Researcher: The target is a thioesterase from Alphaproteobacteria: MDPVADDFDELGHVNNAVYLKWAQEIAVRHWSLIATPEMKAKWLWVVLRHEIDYRDPILPGDGVIARTWLGAAEGPRFDRFVDIRKPGAARAAASVKSTWVMIDAATRRPKRVGAEIFEAFGVSLSLSPSPGD

The starting binder is a nanobody, numbered sequentially along its chain: EVQLVESGGGLVQPGGSLRLSCVGSGRNLFLYDMGWYRQAPGQEPEFLARINPFDGIKYADSVKGRFTISRDLAKSTVYLQMDYLKPEDTAVYYCNAESILTRREAWGQGTQVTVSS

The predicted pose of the binder on its target:
């Protein structure tokens, strides 16, 4: 993904809030790749919490690579990790942990993450790999 | 809160195509179900298509196969691709956003589509 002009602040660095926008975009993209049309119509996700470490600034002309993987699930909650970095960088520009809540699209109520979700993402019902994998 | 601006309307010949765009204010479209409606003079508003933040899509039977809804999260934009247009598709087309959290709605001001030769 590449930053656009509105992504930069007054100092010419990527605005800190933009990292969260990118983390949400890659999460939706991951879901879109693995979910069936039926699952996409049935399930929505709402962010309960983002935790982000800002490590290095991203500047105009920098490329950006984002990688994502899943963490633990508990009831309707599912943790997700995102690593955001410049191509070839040894260290992340930002590291994000997000707690997502699954809700039923028809009722708008939280719903326990079940086996169909774990199977779609290719994860077991046990804990998923830690960040950085 | 969110403000919507439609564009892409105009005059087109029968059988032609148009792509409507709906740009939201900033980066907030992630939390909204986005939809397209139309209203011809003297008619009730008609639902056309809806896309949720997680790419769940529904169409009205009247437009299935001819209209395609899509979105670009990075650009905060929702599109309606309209193919094989007919004179009866002539209407003002409205973009709608409904918050998945609060159910509050926002409407655009509309864009005119006229199908005529």
């Amino acid at each position: 993904m590449d930053p656009v002009a509105d992504d930069f602040d007054e100092l010419g660095h990527v605005n800190n809030a933009v990292y969260l926008k990118w983390a949400q975009e890659i999460a939706v993209r991951h879901w879109s790749l693995i979910a069936t049309p039926e699952m996409k119509a049935k399930w929505l996700w709402v962010v309960l919490r983002h935790e982000i470490d800002y490590r290095d600034p991203i500047l105009p002309g920098d490329g950006v690579i984002a990688r994502t993987w899943l963490g633990a699930a508990e009831g309707p909650r599912f943790d997700r990790f995102v690593d955001i970095r410049k191509p070839g960088a040894a260290r992340a520009a930002a590291s994000v942990k997000s707690t997502w809540v699954m809700i039923d699209a028809a009722t708008r109520r939280p719903k326990r993450v079940g086996a169909e979700i774990f199977e779609a993402f290719g994860v077991s019902l046990s804990l998923s790999p830690s960040p950085g994998d | 809160e969110v403000q919507l601006v439609e564009s892409g309307g105009g005059l087109v010949q029968p059988g032609g195509s148009l792509r409507l765009s709906c740009v939201g204010s900033g980066r907030n479209l992630f939390l909204y179900d986005m939809g397209w409606y139309r209203q011809a003079p003297g008619q009730e508003p008609e639902f056309l298509a809806r896309i949720n933040p997680f790419d769940g899509i529904k169409y009205a039977d009247s437009v299935k196969g001819r209209f395609t809804i899509s979105r670009d999260l990075a650009k905060s934009t929702v599109y309606l691709q309209m193919d094989y247009l007919k004179p009866e598709d002539t209407a003002v087309y409205y973009c709608n956003a409904e918050s998945i959290l609060t159910r509050r709605e926002a409407w655009g001001q509309g864009t005119q589509v006229t199908v005529s030769s």

Where do they meet?

Modeller: On a target surface where helical residues, including Val28, Trp31 and Lys40, adjoin strand residues Leu44 to Val47 and Trp100, with Arg108 in a nearby loop. The binder brings aromatic and aliphatic side chains to the hydrophobic part and acidic ones to Arg108. All structures and binding outcomes here are computed predictions, not measurements. Each design is compared with the parent, the best so far.

Researcher: What happens with binder Asn28 to Asp in CDR1 and Ile100 to Val in CDR3?

Modeller: Predicted binding is improved, and this becomes the parent. Val100 keeps the backbone hydrogen bond to target Arg108 and adds contact with Leu44, a suitable hydrophobic partner. Binder residue 28 has no lasting contact either way. Neither mutation can be credited alone.

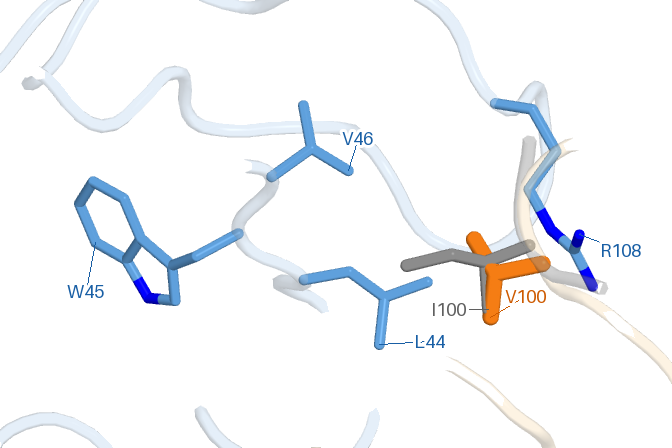
Ile100 to Val near target Leu44, Val46 and Arg108, with the old side chain gray, the new one orange and target residues blue. Throughout, dashed lines are the polar contacts of just the one model drawn; some don't hold up in repeat predictions, and the text doesn't count them.

Researcher: And Asp33 to Ser in CDR1, with Phe54 to Tyr in CDR2?

Modeller: The pair is predicted to weaken binding greatly, leaving no reliable placement. Serine cannot reproduce Asp33's salt bridge to target Arg108. Tyrosine adds a hydroxyl to a ring nestled among target Val28, Trp31, Leu44, Trp45 and Trp100. Either could be responsible.

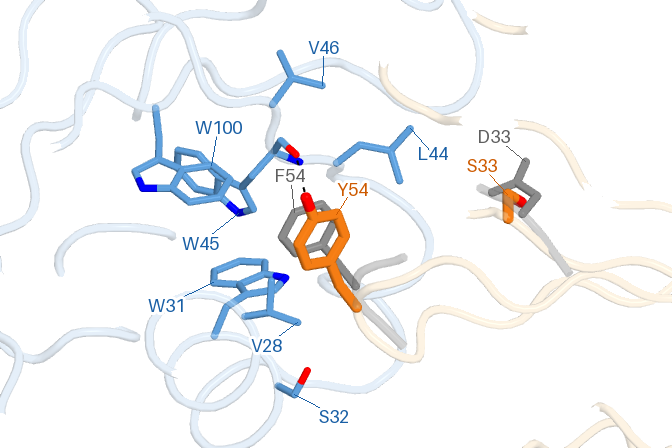
Phe54 to Tyr and Asp33 to Ser, with target Val28, Trp31, Leu44 and Trp45.

Researcher: What about Phe30 to Leu and Leu31 to Ile, both in CDR1?

Modeller: Predicted binding is sharply reduced, and the complex is uncertain. In the parent, Phe30 lies against target Gln24, Val28 and Trp100, while Leu31 only grazes Trp45. Leucine may cover that patch less well than a ring, or isoleucine's branching may disturb the loop.

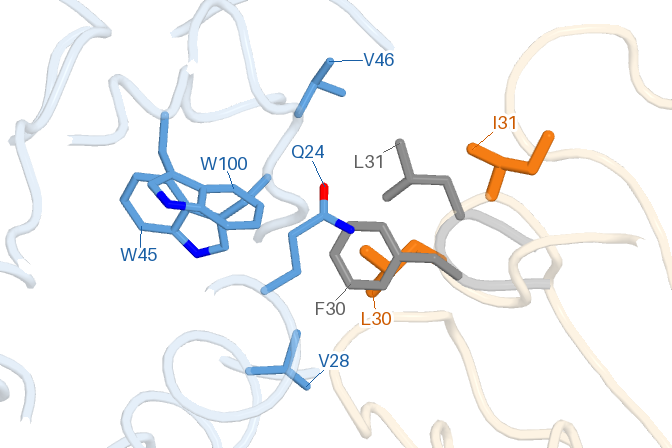
Phe30 to Leu and Leu31 to Ile, with target Gln24, Val28, Trp45 and Trp100.

Researcher: Asn52 to His in CDR2, with Leu101 to Gly in CDR3?

Modeller: These are predicted to weaken binding severely, with no dependable binding mode. Asn52 hydrogen-bonds to the backbone of target Lys40 and touches Leu44, a geometry that histidine may not match. Glycine removes the side chain resting on target Val46.

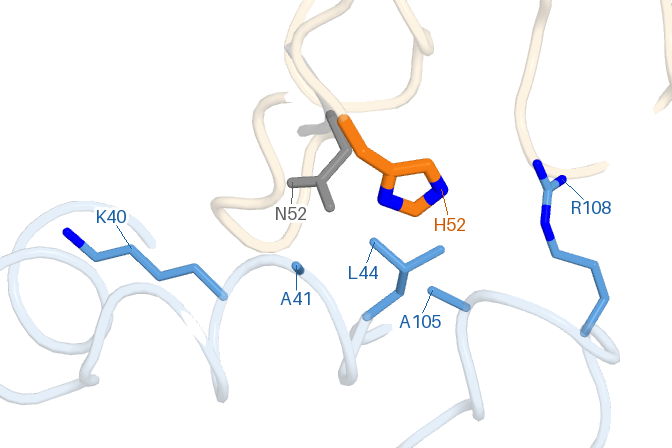
Asn52 to His, overlaid on the parent's pose, near target Lys40, Ala41 and Leu44.

Researcher: Suppose binder Phe30 and Phe54 both go to Met.

Modeller: Predicted binding is reduced. Met30 keeps the phenylalanine's partners. Met54 still meets target Trp31, Leu44 and Trp45, but loses Val28, Trp100 and a backbone hydrogen bond to Trp31. Elsewhere, binder Asp28 gains a hydrogen bond to target Gln24, while binder Asp72 comes near the like-charged Glu25. Flexible chains probably fill this surface less well than rings.

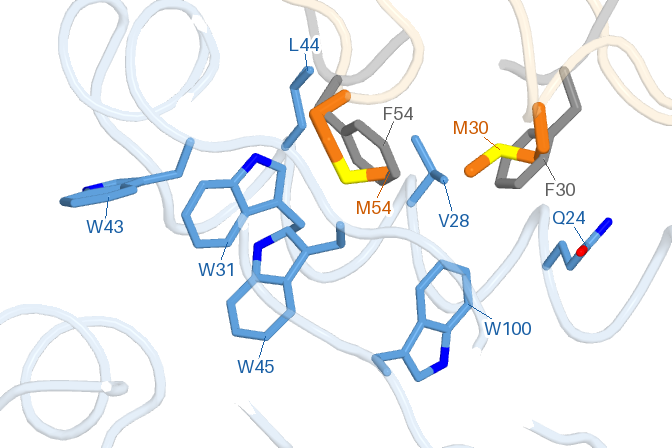
Phe54 to Met and Phe30 to Met, with target Gln24, Val28, Trp31 and Trp100.

Researcher: How about Asp55 to Trp in CDR2 and Arg103 to Glu in CDR3?

Modeller: Predicted binding is greatly reduced, and the binder's position is unresolved. Tryptophan puts bulk where Asp55 hydrogen-bonds to target Ser32. Binder Arg103 lies against target Arg108, so reversing its charge might look attractive, but any benefit fails to show in this pair.

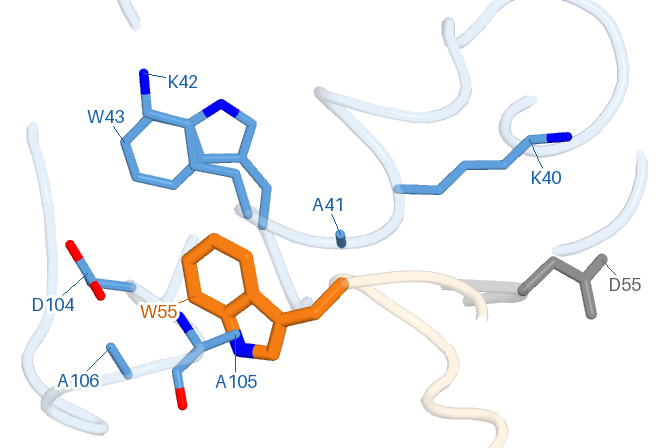
Asp55 to Trp, overlaid on the parent's pose, near target Lys40, Ala41 and Trp43.

Researcher: What does Phe54 to Tyr do alongside Glu98 to Trp in CDR3?

Modeller: This design is predicted to strengthen binding greatly and becomes the parent. Glu98, which had paired with target Arg108 at the start, had no stable contact in the outgoing parent. Trp98 reaches target Leu44, Val46, Ile103 and Arg108, and its broad ring suits both aliphatic side chains and arginine's flat face. Tyr54 keeps target Val28, Trp31 and Leu44, adds Ser32 and Lys40, leaves Trp100, and hydrogen-bonds to the Trp45 backbone instead of Trp31's.

The binder also shifts. Its Phe30 trades target Gln24 and Trp100 for Glu25, its Leu31 meets Gln24, and its Asp55 lets go of Ser32. The mutations share the credit, but tyrosine is evidently acceptable in this setting.

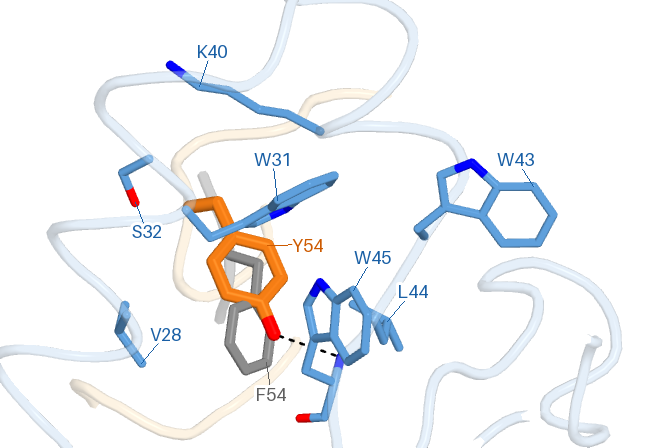
Phe54 to Tyr among target Val28, Trp31, Lys40, Leu44 and Trp45.

Researcher: Back in CDR1, what about Leu31 to Ser and Asp33 to Ala?

Modeller: Predicted binding is much reduced. Ser31 loses target Gln24, and Ala33 only brushes Leu44, with the salt bridge to Arg108 gone. Binder Phe30 also leaves target Glu25 and Val28, and new CDR2 hydrogen bonds to the target's Ala41 backbone do not compensate. Both designs lacking Asp33 fare badly, suggesting its charge matters, though neither isolates it.

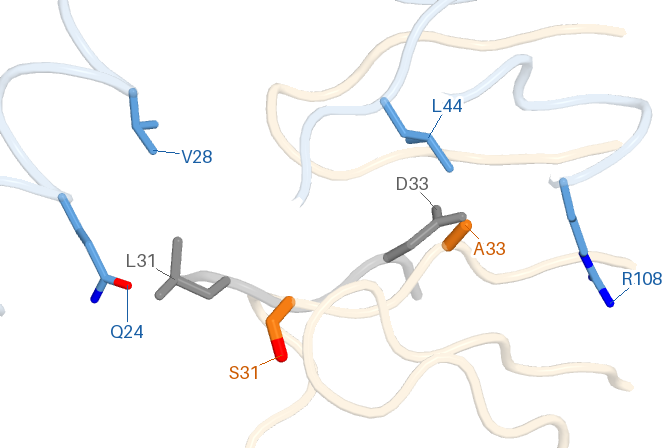
Asp33 to Ala and Leu31 to Ser, with target Gln24, Leu44 and Arg108.

Researcher: Binder Tyr54 to Leu, with Arg103 to Lys?

Modeller: They are predicted to weaken binding substantially, and no convincing complex emerges. Leucine lacks tyrosine's ring and the hydroxyl available to bond with target Trp45. Arg103 now lies on target Val46 and hydrogen-bonds to the Val47 backbone; lysine keeps the charge but may not keep that fit.

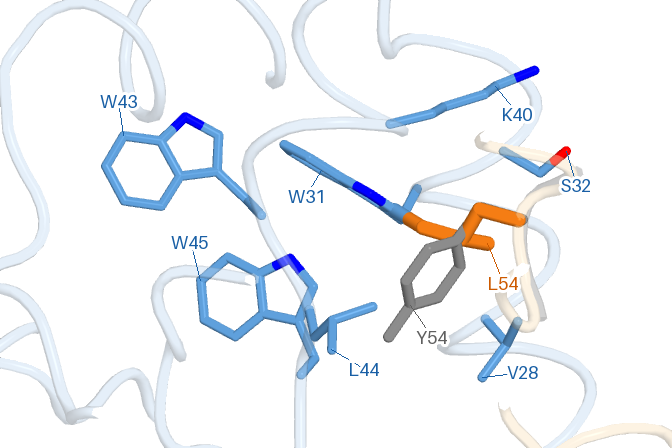
Tyr54 to Leu, with target Val28, Trp31, Leu44 and Trp45.

Researcher: And binder Leu31 to Gly with Val100 to Thr?

Modeller: Again predicted binding is heavily reduced, with no trustworthy arrangement. Glycine gives up the side chain touching target Gln24 and may loosen CDR1. Val100 only skims target Trp45, Val46 and Val47, but threonine's hydroxyl could be unwelcome in such nonpolar surroundings.

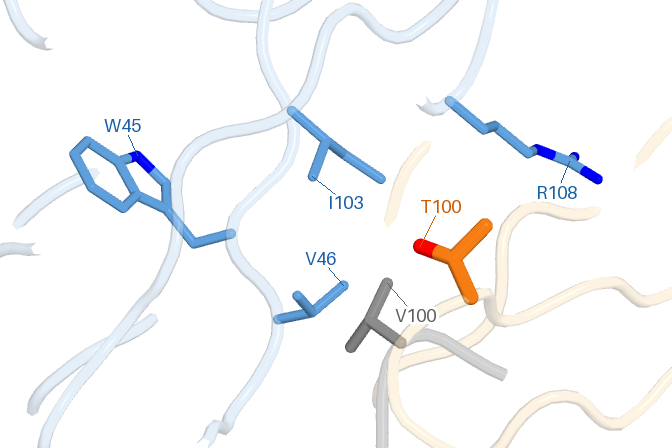
Val100 to Thr, overlaid on the parent's pose, near target Trp45, Val46 and Ile103.

Researcher: In CDR2, what about Arg50 to Lys and Pro53 to Ile?

Modeller: Predicted binding is strongly reduced, and the placement is doubtful. Lysine retains a positive charge where Arg50 sits near target Arg108. Pro53 makes only glancing contact with target Val28, Ser32 and Leu44. The contacts explain little; proline may help shape the loop carrying Tyr54.

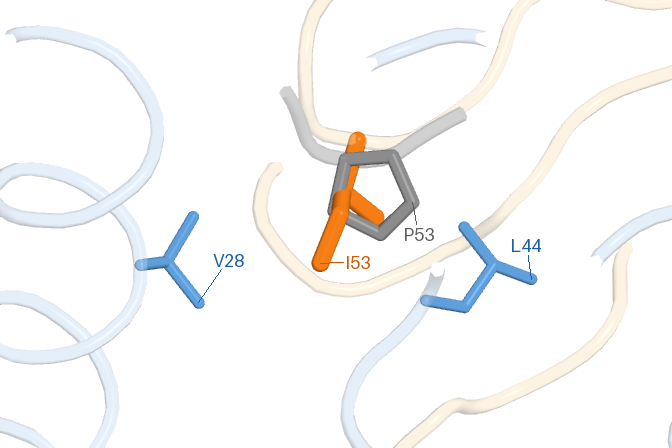
Pro53 to Ile beside target Val28 and Leu44.

Researcher: In the same loop, Tyr54 to Phe and Gly56 to Lys?

Modeller: This combination is predicted to weaken binding greatly, leaving the docking uncertain. Removing the hydroxyl may cost the hydrogen bond to target Trp45. Gly56 sits just off target Lys40 and Ala41, where a long, positive side chain could be crowded or repelled.

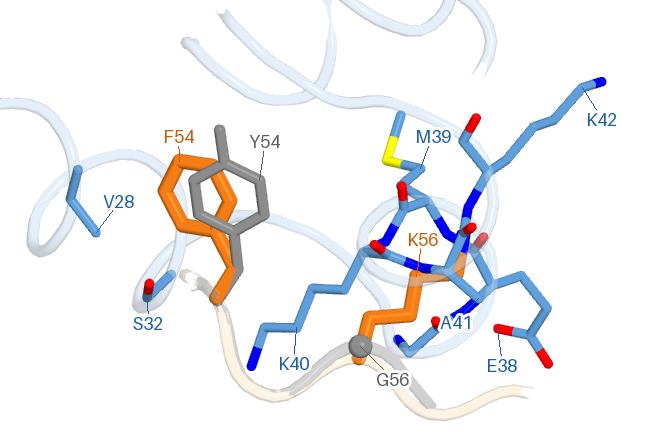
Tyr54 to Phe and Gly56 to Lys, overlaid on the parent's pose, near target Val28, Lys40 and Ala41.

Researcher: What about binder Gly56 to Ala with Val100 to Ile?

Modeller: Predicted binding is improved, making this the parent. Ala56 settles against target Lys40 and Ala41. Ile100, the starting residue restored, contacts target Val46 and makes a backbone-to-backbone hydrogen bond with Val47. Binder Leu31 gains target Val28, while Trp98 loses Leu44. Each mutation adds one carbon, plausibly filling a small gap. Since valine featured in an earlier gain, the preference at 100 may depend on the pose.

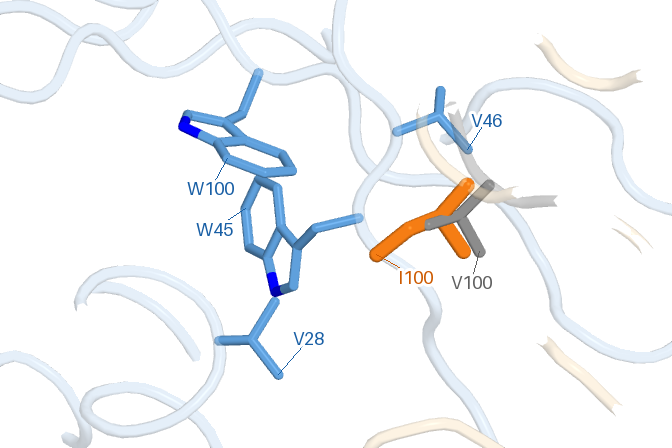
Val100 to Ile, with target Val28, Trp45, Val46 and Trp100.

Researcher: In CDR3, Leu101 to Ile and Arg103 to Trp?

Modeller: Predicted binding is essentially unchanged, so the parent stays. Ile101 touches target Gln24 and Val47 as leucine does. Trp103 keeps the Val46 contact and the hydrogen bond to Val47's backbone, and also rests against Val47. Positive charge at binder position 103 therefore seems dispensable.

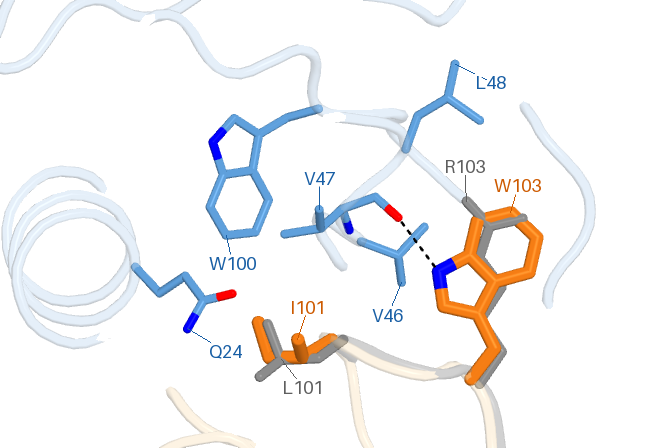
Arg103 to Trp and Leu101 to Ile, with target Gln24, Val46 and Val47.

Researcher: And Pro53 to Glu with Tyr54 to Phe, in CDR2?

Modeller: The two are predicted to weaken binding drastically, without a credible pose. Glutamate replaces a rigid residue with a charged one near target Val28 and Leu44, and phenylalanine again removes the hydroxyl. Their separate costs are unknown.

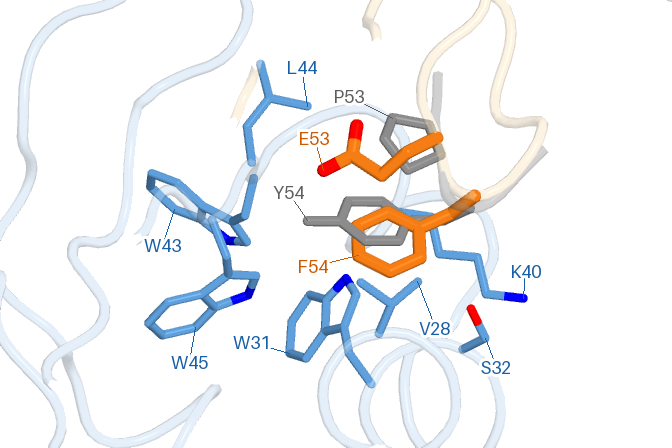
Tyr54 to Phe and Pro53 to Glu, with target Val28, Trp31, Leu44 and Trp45.

Researcher: Binder Tyr54 to His and Ala56 to Gln?

Modeller: Predicted binding is far reduced, and the binder finds no clear position. Histidine is shorter and more polar than tyrosine, so it may fit poorly among target Val28, Trp31 and Leu44. Glutamine may be too large for alanine's place against target Lys40 and Ala41.

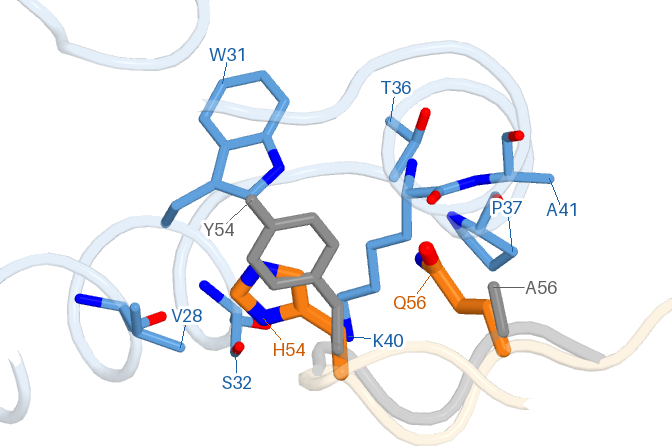
Tyr54 to His and Ala56 to Gln, overlaid on the parent's pose, near target Trp31, Lys40 and Ala41.

Researcher: What about Ile100 to Phe and Arg103 to Pro in CDR3?

Modeller: These are predicted to weaken binding greatly. Phe100 touches target Val46, Ile103 and Pro110 but loses the backbone bond with Val47. Pro103, which cannot donate a hydrogen bond, makes no lasting contact. Binder Trp98 swaps target Val46 for Leu44, Leu31 leaves target Val28, and Asp33 loses its salt bridge. Extra hydrophobic contact apparently cannot offset the lost polar links.

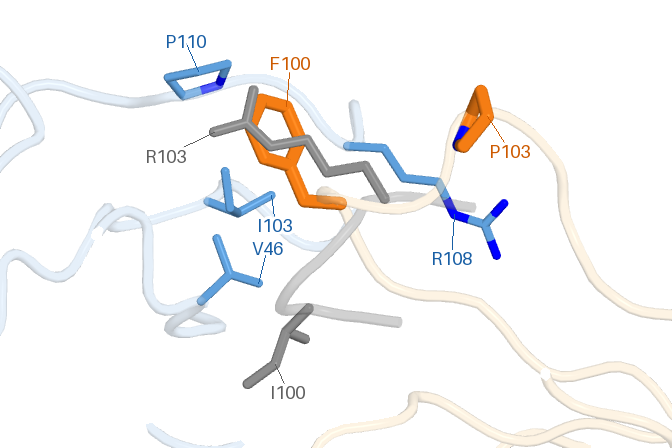
Ile100 to Phe and Arg103 to Pro, with the parent overlaid on the new pose, near target Val46, Ile103 and Pro110.

Researcher: Which design is best overall?

Modeller: The one carrying Asn28 to Asp, Phe54 to Tyr, Gly56 to Ala and Glu98 to Trp: EVQLVESGGGLVQPGGSLRLSCVGSGRDLFLYDMGWYRQAPGQEPEFLARINPYDAIKYADSVKGRFTISRDLAKSTVYLQMDYLKPEDTAVYYCNAWSILTRREAWGQGTQVTVSS

Its predicted binding is greatly improved over the start, and its interface is modelled with confidence.

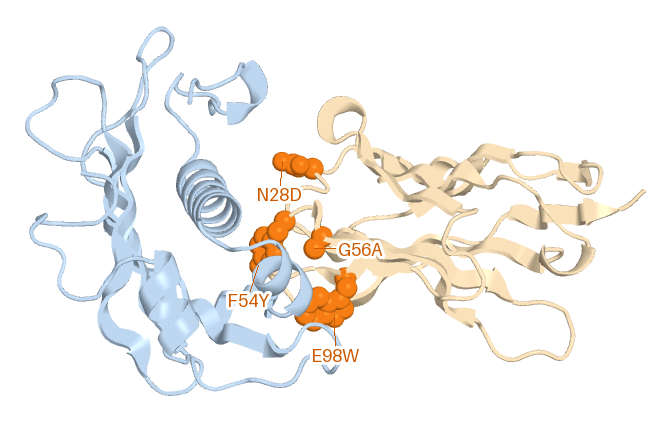
The final complex, with the target pale blue, the binder pale orange and side chains differing from the start as orange spheres.

Researcher: What does this target want from a binder?

Modeller: The predictions favor hydrophobic coverage secured by hydrogen bonds to the target's backbone. In CDR2, that means Tyr54 among target Val28, Trp31 and Leu44 and bonded to Trp45, Asn52 bonded to Lys40, and a small residue at 56. In CDR3, they favor Trp98 against target Val46, Ile103 and Arg108, medium aliphatic residues at 100 and 101, and Arg or Trp at 103, preserving the bonds to target Val47. In CDR1, they favor Phe30 and Leu31 on target Val28, and Asp33 paired with Arg108.

They disfavor designs that remove Asp33 or Pro53, shrink Leu31, lose the ring at 54, add bulk at 55 or 56, or put proline at 103. Every design changes two residues, so these preferences remain inferences about individual positions.